Scientist: The surface this nanobody covers is mostly helical, with a few strand and loop residues alongside. It belongs to an Inovirus Gp2 family protein from Gammaproteobacteria, possibly one domain of it.

The target sequence is: MISQVNAMLTYHSKVILIRFDLRLYAYTVDNSVITKFNRILFKWLKRKYGLKRIGFMWCRELEKAKQQHYHYALMLDGHKVRHPHDILIKVKQIWNEQLQGSEFTPKRCYYNLKRDDYNSIARAIWRISYLAKTRGKGYKPSQTKNYGTSRIKPKSG

The starting binder is: QVQLQESGGGLVQAGGSLRLSCAASGSISSDDPGGWYRQAPGKEREFVAAILPGGSTLYADSVKGRFTISRDNAKNTVYLQMNSLKPEDTAVYYCAVGVPFEDEQDYWGQGTQVTVSS

The two are predicted to dock like this:
Amino acid sequence: MISQVNAMLTYHSKVILIRFDLRLYAYTVDNSVITKFNRILFKWLKRKYGLKRIGFMWCRELEKAKQQHYHYALMLDGHKVRHPHDILIKVKQIWNEQLQGSEFTPKRCYYNLKRDDYNSIARAIWRISYLAKTRGKGYKPSQTKNYGTSRIKPKSG
Amino acid sequence: QVQLQESGGGLVQAGGSLRLSCAASGSISSDDPGGWYRQAPGKEREFVAAILPGGSTLYADSVKGRFTISRDNAKNTVYLQMNSLKPEDTAVYYCAVGVPFEDEQDYWGQGTQVTVSS
Repeated sequence: MISQVNAMLTYHSKVILIRFDLRLYAYTVDNSVITKFNRILFKWLKRKYGLKRIGFMWCRELEKAKQQHYHYALMLDGHKVRHPHDILIKVKQIWNEQLQGSEFTPKRCYYNLKRDDYNSIARAIWRISYLAKTRGKGYKPSQTKNYGTSRIKPKSG
Repeated sequence: QVQLQESGGGLVQAGGSLRLSCAASGSISSDDPGGWYRQAPGKEREFVAAILPGGSTLYADSVKGRFTISRDNAKNTVYLQMNSLKPEDTAVYYCAVGVPFEDEQDYWGQGTQVTVSS
């Protein structure tokens, strides 16, 4: 996951990272719901902001009532996106209307990263480090992935 | 609820060393990120060091090679070893711990003063 933050920063001197949670009232055996969400969201993002690339990462967690949650981090060109407000409204519309779930926005829901400001990068990495913690939890069906990421390759490597 | 207690601050001459400790109580895990921030008078709070899930560490450029962050999971304690201290390191140092998923909230200590005299 740190690699996707670094990869985005090789293309953009500023990156906005947006954190939100996508909750379902039930359990599903695969991750097709998040794939469909991504397809709809990314199409809208590209049209609204003219984005060339979209970074993302998510992890899947199952709560006690067997309701699944996705903890999601979205990474976008910070020159084209300065504030998450319209994006979070759209995320909520897609998730609630498309999949009858509930979106949750944490108190600290976005971070502005600058390539030459290590403190800004470290704050974002600190916040998203939680997504790495789910690899050992074991609350999923066999063969279902607990995480997903973009596969953006760094500009120079 | 998480409560953090910093210790180890004080007055030290330039070139000296201090070790800060941050003892955590409550619902906290070795999987939670922990770290240190500092705030000098009239300046914004700035990142110093973090230890992430899995043991990876991050440092601000201004402290790399001089400061070392570590964690004792049995004691729920995060340490910051500060060597080769400079007057520019003078600040209130805050321990911070992120508690994942349940409230997405950083927990902060009360702060400990570090003063480096020339």

How do they meet?

Colleague: The structures and binding effects here are plausible, but they are computed, not measured. Numbering runs sequentially along each chain, with no antibody scheme. The binder's P33, A50 and A96 lie against the target's W126, and its L52 and P53 against the target's S129. In CDR3, P100 and F101 meet the target's Y130, while E104 and D106 pair with target arginines.

Scientist: I'm thinking about Y59R for the binder. Is it worth it?

Colleague: Not for binding; no real change is expected. This CDR2 tyrosine only grazes the target's Y118, and arginine finds no lasting partner, though the binder's L52 picks up the target's I2. The side chain seems to contribute little. Y59 stays.

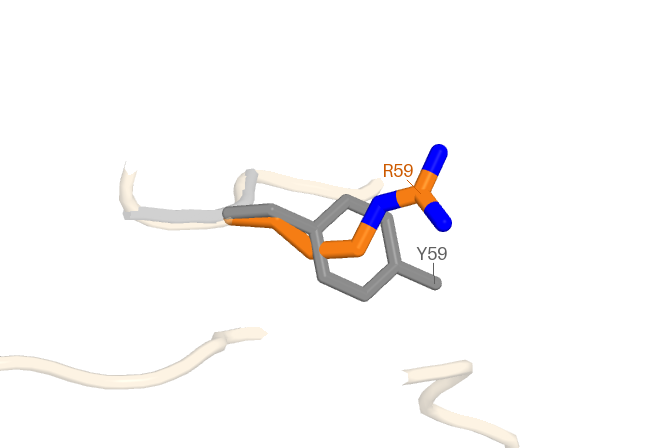
Y59R, with the old binder laid onto the new pose and no target residue near enough to draw; close-ups show old side chains gray, new ones orange and target residues blue. In every panel, a dashed line is a polar contact in that particular model; the text counts only contacts that most of the models share.

Scientist: Where does G34T land relative to the starting design?

Colleague: Above it in the predictions, so T34 carries forward. Both residues at this CDR1 position just brush the target's W126, while elsewhere the binder's A60 gains contact with the target's Y118. Threonine may steady the loop by restricting its backbone, but the local contacts don't explain the gain.

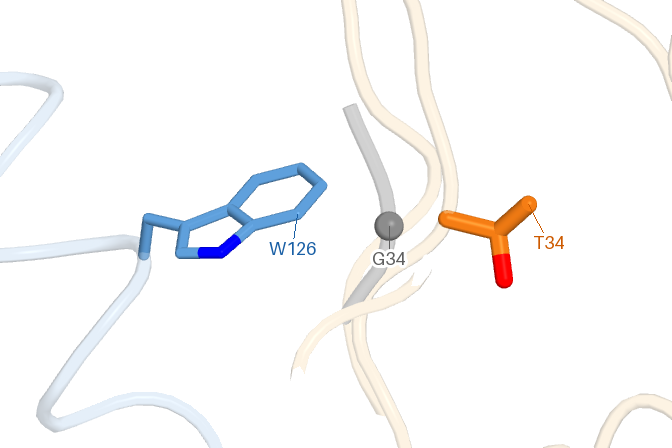
G34T beside the target's W126.

Scientist: What consequence does S56T have for binding?

Colleague: Essentially none is predicted. Serine at this CDR2 position has no stable target contact, and threonine only skims the target's I2. An extra methyl group at the rim probably buries too little to matter, and S56 is kept.

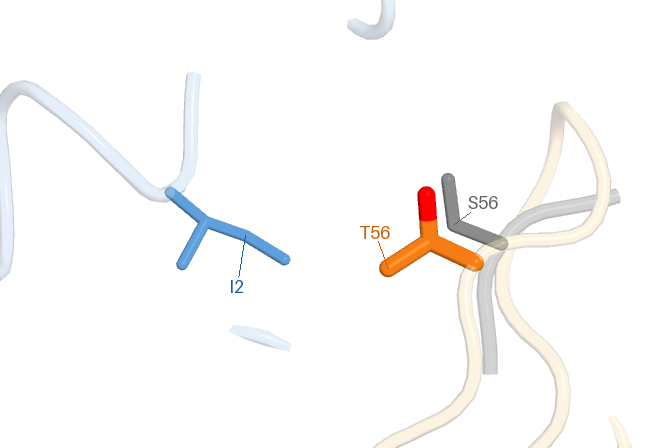
S56T with the target's I2.

Scientist: Is P33W worth making?

Colleague: Probably not; binding is predicted to fall sharply. The CDR1 proline rests against the target's W126, and with tryptophan there the binder can't be placed reliably. A compact proline ring suits an aromatic face, and I suspect the much larger indole has no room.

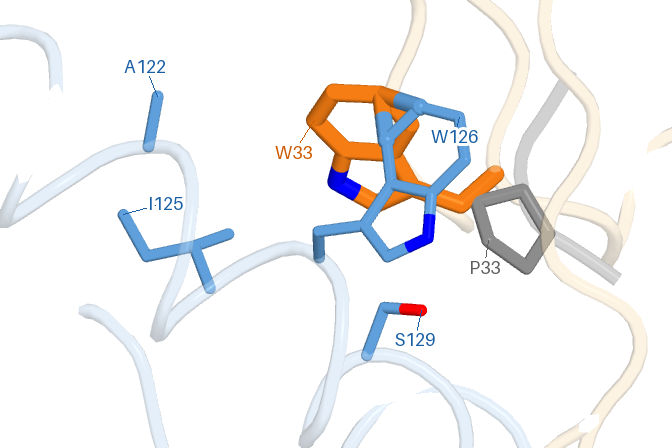
P33W among the target's A122, I125, W126 and S129.

Scientist: Where does G98L land against the best design so far?

Colleague: Below it, as modelled. Leucine in CDR3 turns glycine's faint contact with the target's W126 and R127 into real packing, and the binder's L52 gains contact with the target's S129. But the binder's D106 loses its hydrogen bond to W126, and its L58 leaves the target's A122. The added bulk seems to cost more than it brings.

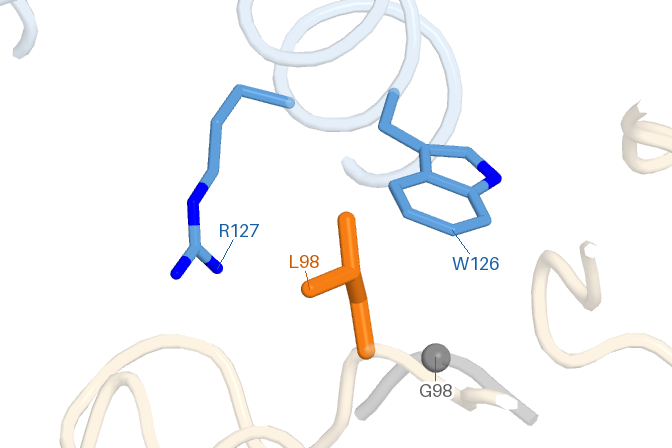
G98L next to the target's W126 and R127.

Scientist: What does P100F do to binding?

Colleague: Binding is predicted to strengthen, making this the best design so far. In the preceding best design, this CDR3 proline only brushes the target's Y130 and K133. Phenylalanine nestles against the target's R19, H71, Y130 and L131, a mix of aromatic, aliphatic and cationic groups that should suit its ring. The binder's D32 loses a salt bridge to the target's K133, but its E104 gains one to R19. Binder D31 and L52 also gain packing on target Y130 and S129, respectively.

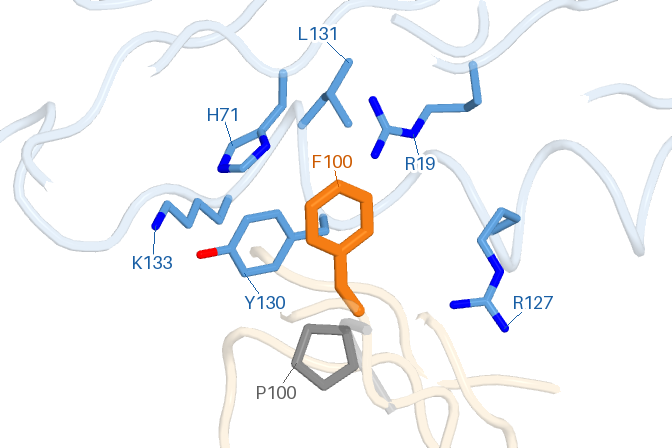
P100F among the target's R19, H71, R127, Y130, L131 and K133.

Scientist: With T34 and F100 in place, is G98Y worth it?

Colleague: Probably not; weaker binding is expected. Like leucine, tyrosine presses on the target's W126 and R127, which glycine hardly reaches. The binder's F100 loses the target's R19 and L131, and its D31 trades packing on target Y130 for a salt bridge to target K133. Both large replacements disturb other contacts, which suggests that glycine leaves useful space.

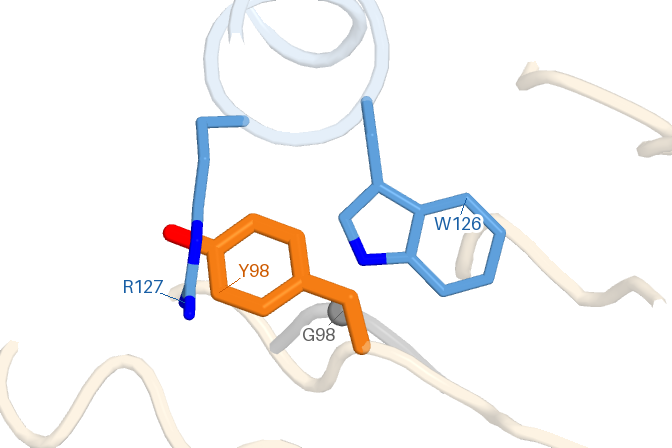
G98Y beside the target's W126 and R127.

Scientist: How does V97F compare with the best design so far?

Colleague: It is predicted to fall below it. Phenylalanine at this CDR3 position makes the same marginal contact with the target's W126 as valine. The binder's D31 loses the target's Y130, and moving binder E104 away from the like-charged target D21 apparently doesn't compensate.

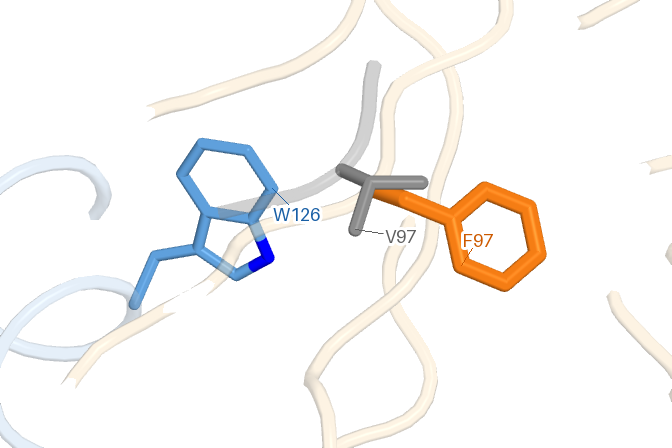
V97F with the target's W126.

Scientist: What effect does T34Y have on binding?

Colleague: Predicted binding becomes much weaker. Tyrosine, like threonine, hardly reaches the target's W126. Meanwhile the binder's D31 comes off the target's Y130, and its F100 off the target's R19 and L131. Since threonine improves on glycine, this position may accept a small side chain while a large ring displaces the neighbouring loops.

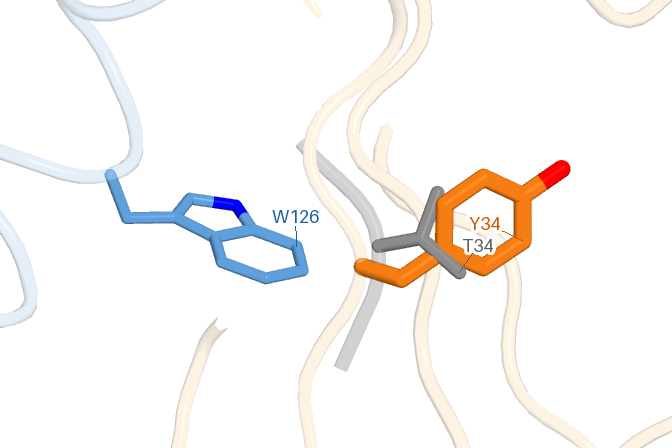
T34Y near the target's W126.

Scientist: Would V97W be worthwhile?

Colleague: Probably not; a drop in binding is predicted. Contact with the target's W126 remains glancing, and the binder's framework Y37 loses its packing on that residue. Neither aromatic replacement adds direct contact, so valine may simply fit the binder's own structure better.

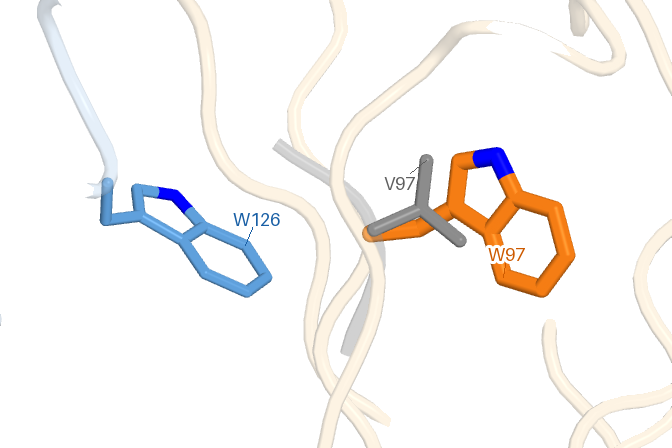
V97W alongside the target's W126.

Scientist: Where does the D106S design land?

Colleague: Far below the best design so far, by prediction. This CDR3 aspartate hydrogen-bonds to the target's W126 and forms a salt bridge with its R127. Serine is shorter and uncharged, so it probably can't do both jobs, though the variant yields no dependable bound structure to check.

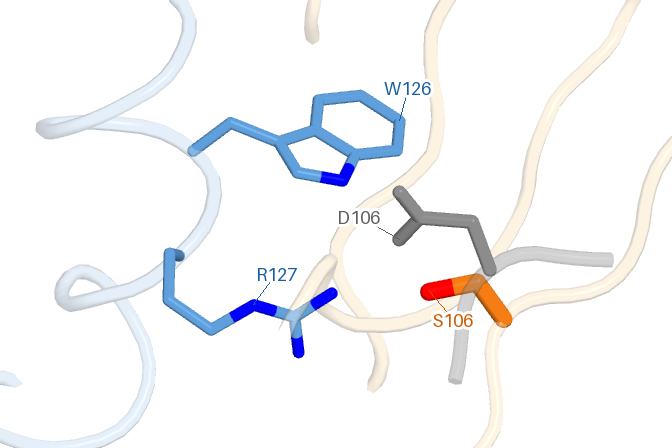
D106S laid onto the earlier design's pose, with the target's W126 and R127.

Scientist: And what consequence does D106L have?

Colleague: Much weaker binding is expected. Leucine lies against the target's W126 but offers neither the hydrogen bond nor the salt bridge, and the binder shifts. Its D32, D61 and E104 gain contacts with the target's K133, Y118 and Y111, respectively, while its D31 loses target Y130 and its F47 and Y59 lose Y118. With both a polar and a greasy replacement faring badly, the carboxylate looks like what matters.

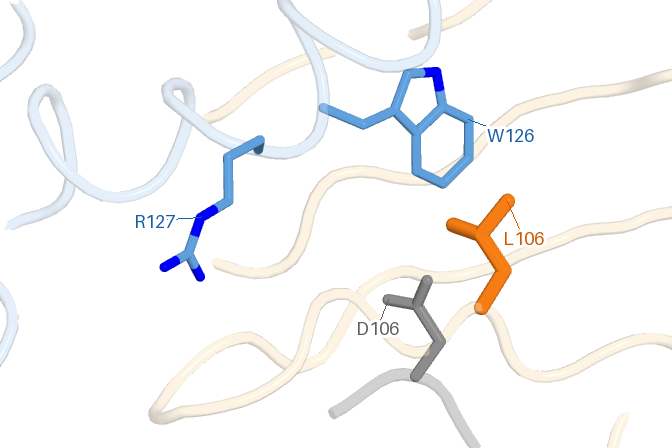
D106L beside the target's W126 and R127.

Scientist: I'm considering L52V. Worth it?

Colleague: Probably not; predicted binding falls a long way. Valine in CDR2 still sits against the target's S129, as leucine does. Yet the binder's Y59 loses its backbone hydrogen bond to the target's Y118, and its D31 and F100 lose target Y130 and L131, respectively. The shorter, beta-branched side chain may change how the whole binder seats.

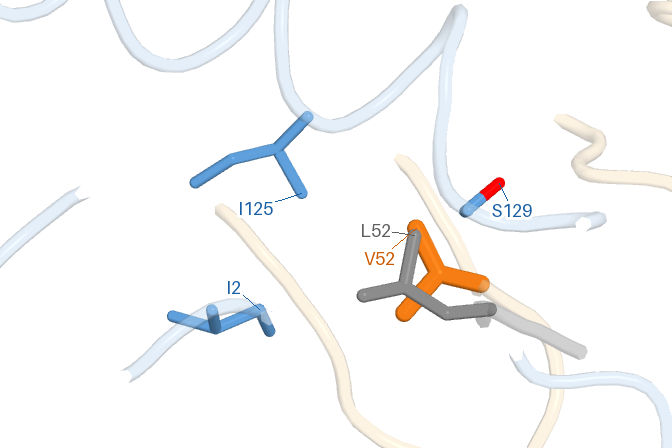
L52V with the target's I2, I125 and S129.

Scientist: Where does L52Q stand against the best design so far?

Colleague: Far below it in the predictions. Leucine's packing on the target's S129 gives way to a complex too uncertain to read contacts from. Glutamine has reach but is polar, whereas valine is nonpolar but short, so I infer that this spot needs both leucine's shape and its hydrophobicity.

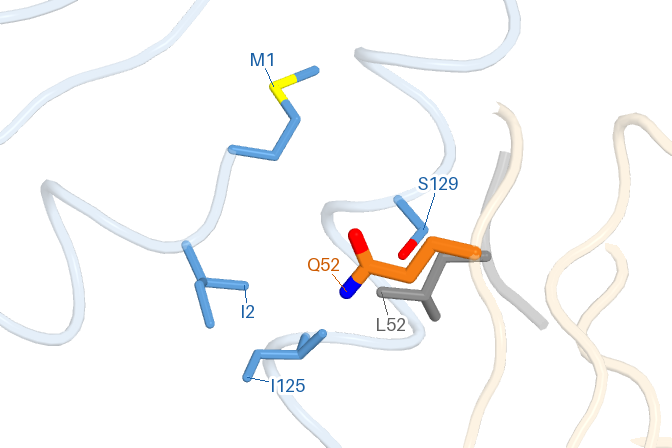
L52Q among the target's M1, I2, I125 and S129.

Scientist: How does F100L affect binding?

Colleague: Modelled binding weakens. Leucine keeps the target's Y130 but gives up its R19, H71 and L131. The binder's D31 also loses Y130, although its E104 moves clear of the target's D21. Hydrophobicity alone seems insufficient: the broad ring spans this patch as neither leucine nor proline does.

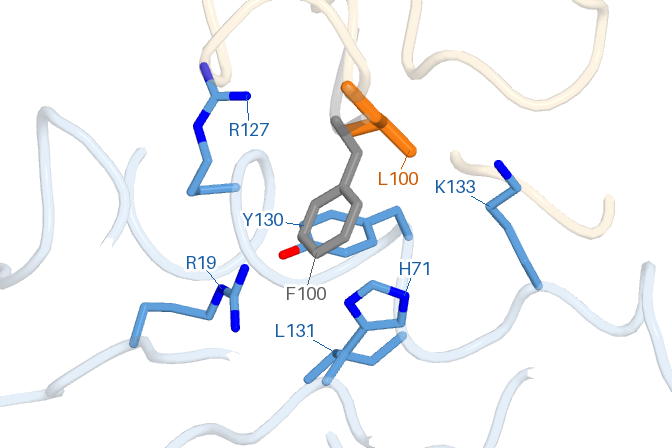
F100L among the target's R19, H71, R127, Y130, L131 and K133.

Scientist: Is G35E a mutation worth making?

Colleague: Probably not; a large loss of binding is predicted. This CDR1 glycine sits just within reach of the target's W126, and with glutamate no trustworthy binding arrangement emerges. Crowding or burial of a charge could be responsible, but this mutation can't separate the two.

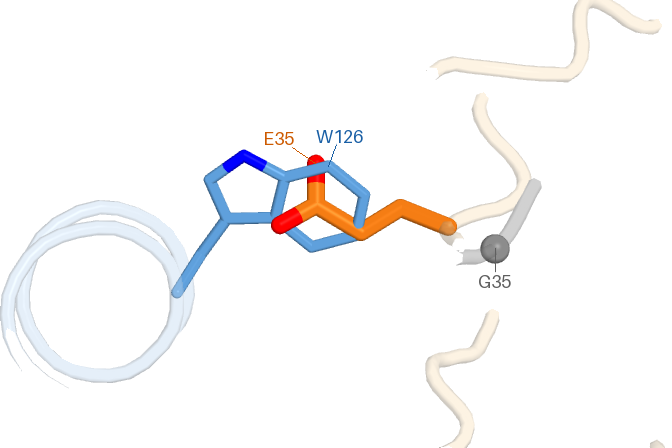
G35E laid onto the earlier design's pose, with the target's W126.

Scientist: Where does F101L land relative to the best design so far?

Colleague: Above it, by prediction, so L101 is kept. By this stage the CDR3 phenylalanine only skims the target's E61 and Y130, whereas leucine settles against Y130. The binder's E104 moves from the target's P106 to its K107, giving up a salt bridge with target R127 but escaping the like charge of target D21. Closer packing and less repulsion may both contribute.

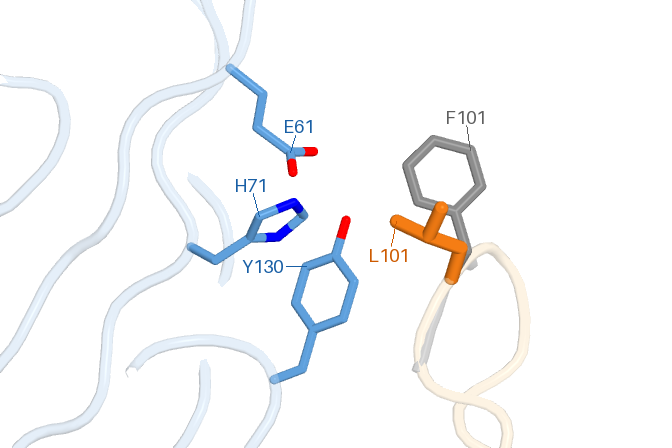
F101L with the target's E61, H71 and Y130.

Scientist: Which design is best overall?

Colleague: The one carrying G34T, P100F and F101L. It is predicted to bind far better than the start, with moderate confidence in the modelled interface.

Its sequence is: QVQLQESGGGLVQAGGSLRLSCAASGSISSDDPTGWYRQAPGKEREFVAAILPGGSTLYADSVKGRFTISRDNAKNTVYLQMNSLKPEDTAVYYCAVGVFLEDEQDYWGQGTQVTVSS

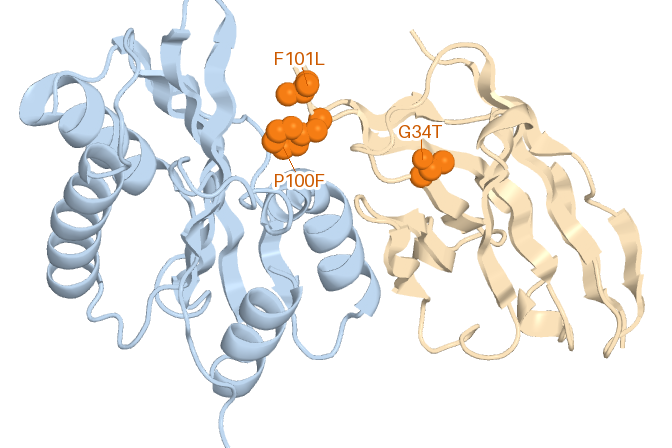
The final complex, with the target pale blue, the binder pale orange and the side chains changed by G34T, P100F and F101L as orange spheres.

Scientist: So what does this target want from a binder?

Colleague: The predictions favor a close fit around the target's W126, supplied by the binder's compact P33, A50 and A96 together with Y37. They favor acidic partners for the target's arginines: binder D106 pairs with R123 and R127 while hydrogen-bonding to W126, and binder E104 pairs with R19. Around the target's Y130, they prefer an aromatic ring at binder position 100 and leucine at 101. Against the target's S129, they prefer leucine at binder position 52.

They also favor keeping the binder's P33, T34, G35, V97 and G98 modest in size, since the bulkier replacements near W126 all lower predicted binding. The other changes to avoid are removing D106's carboxylate, taking away F100's ring, and making L52 shorter or polar.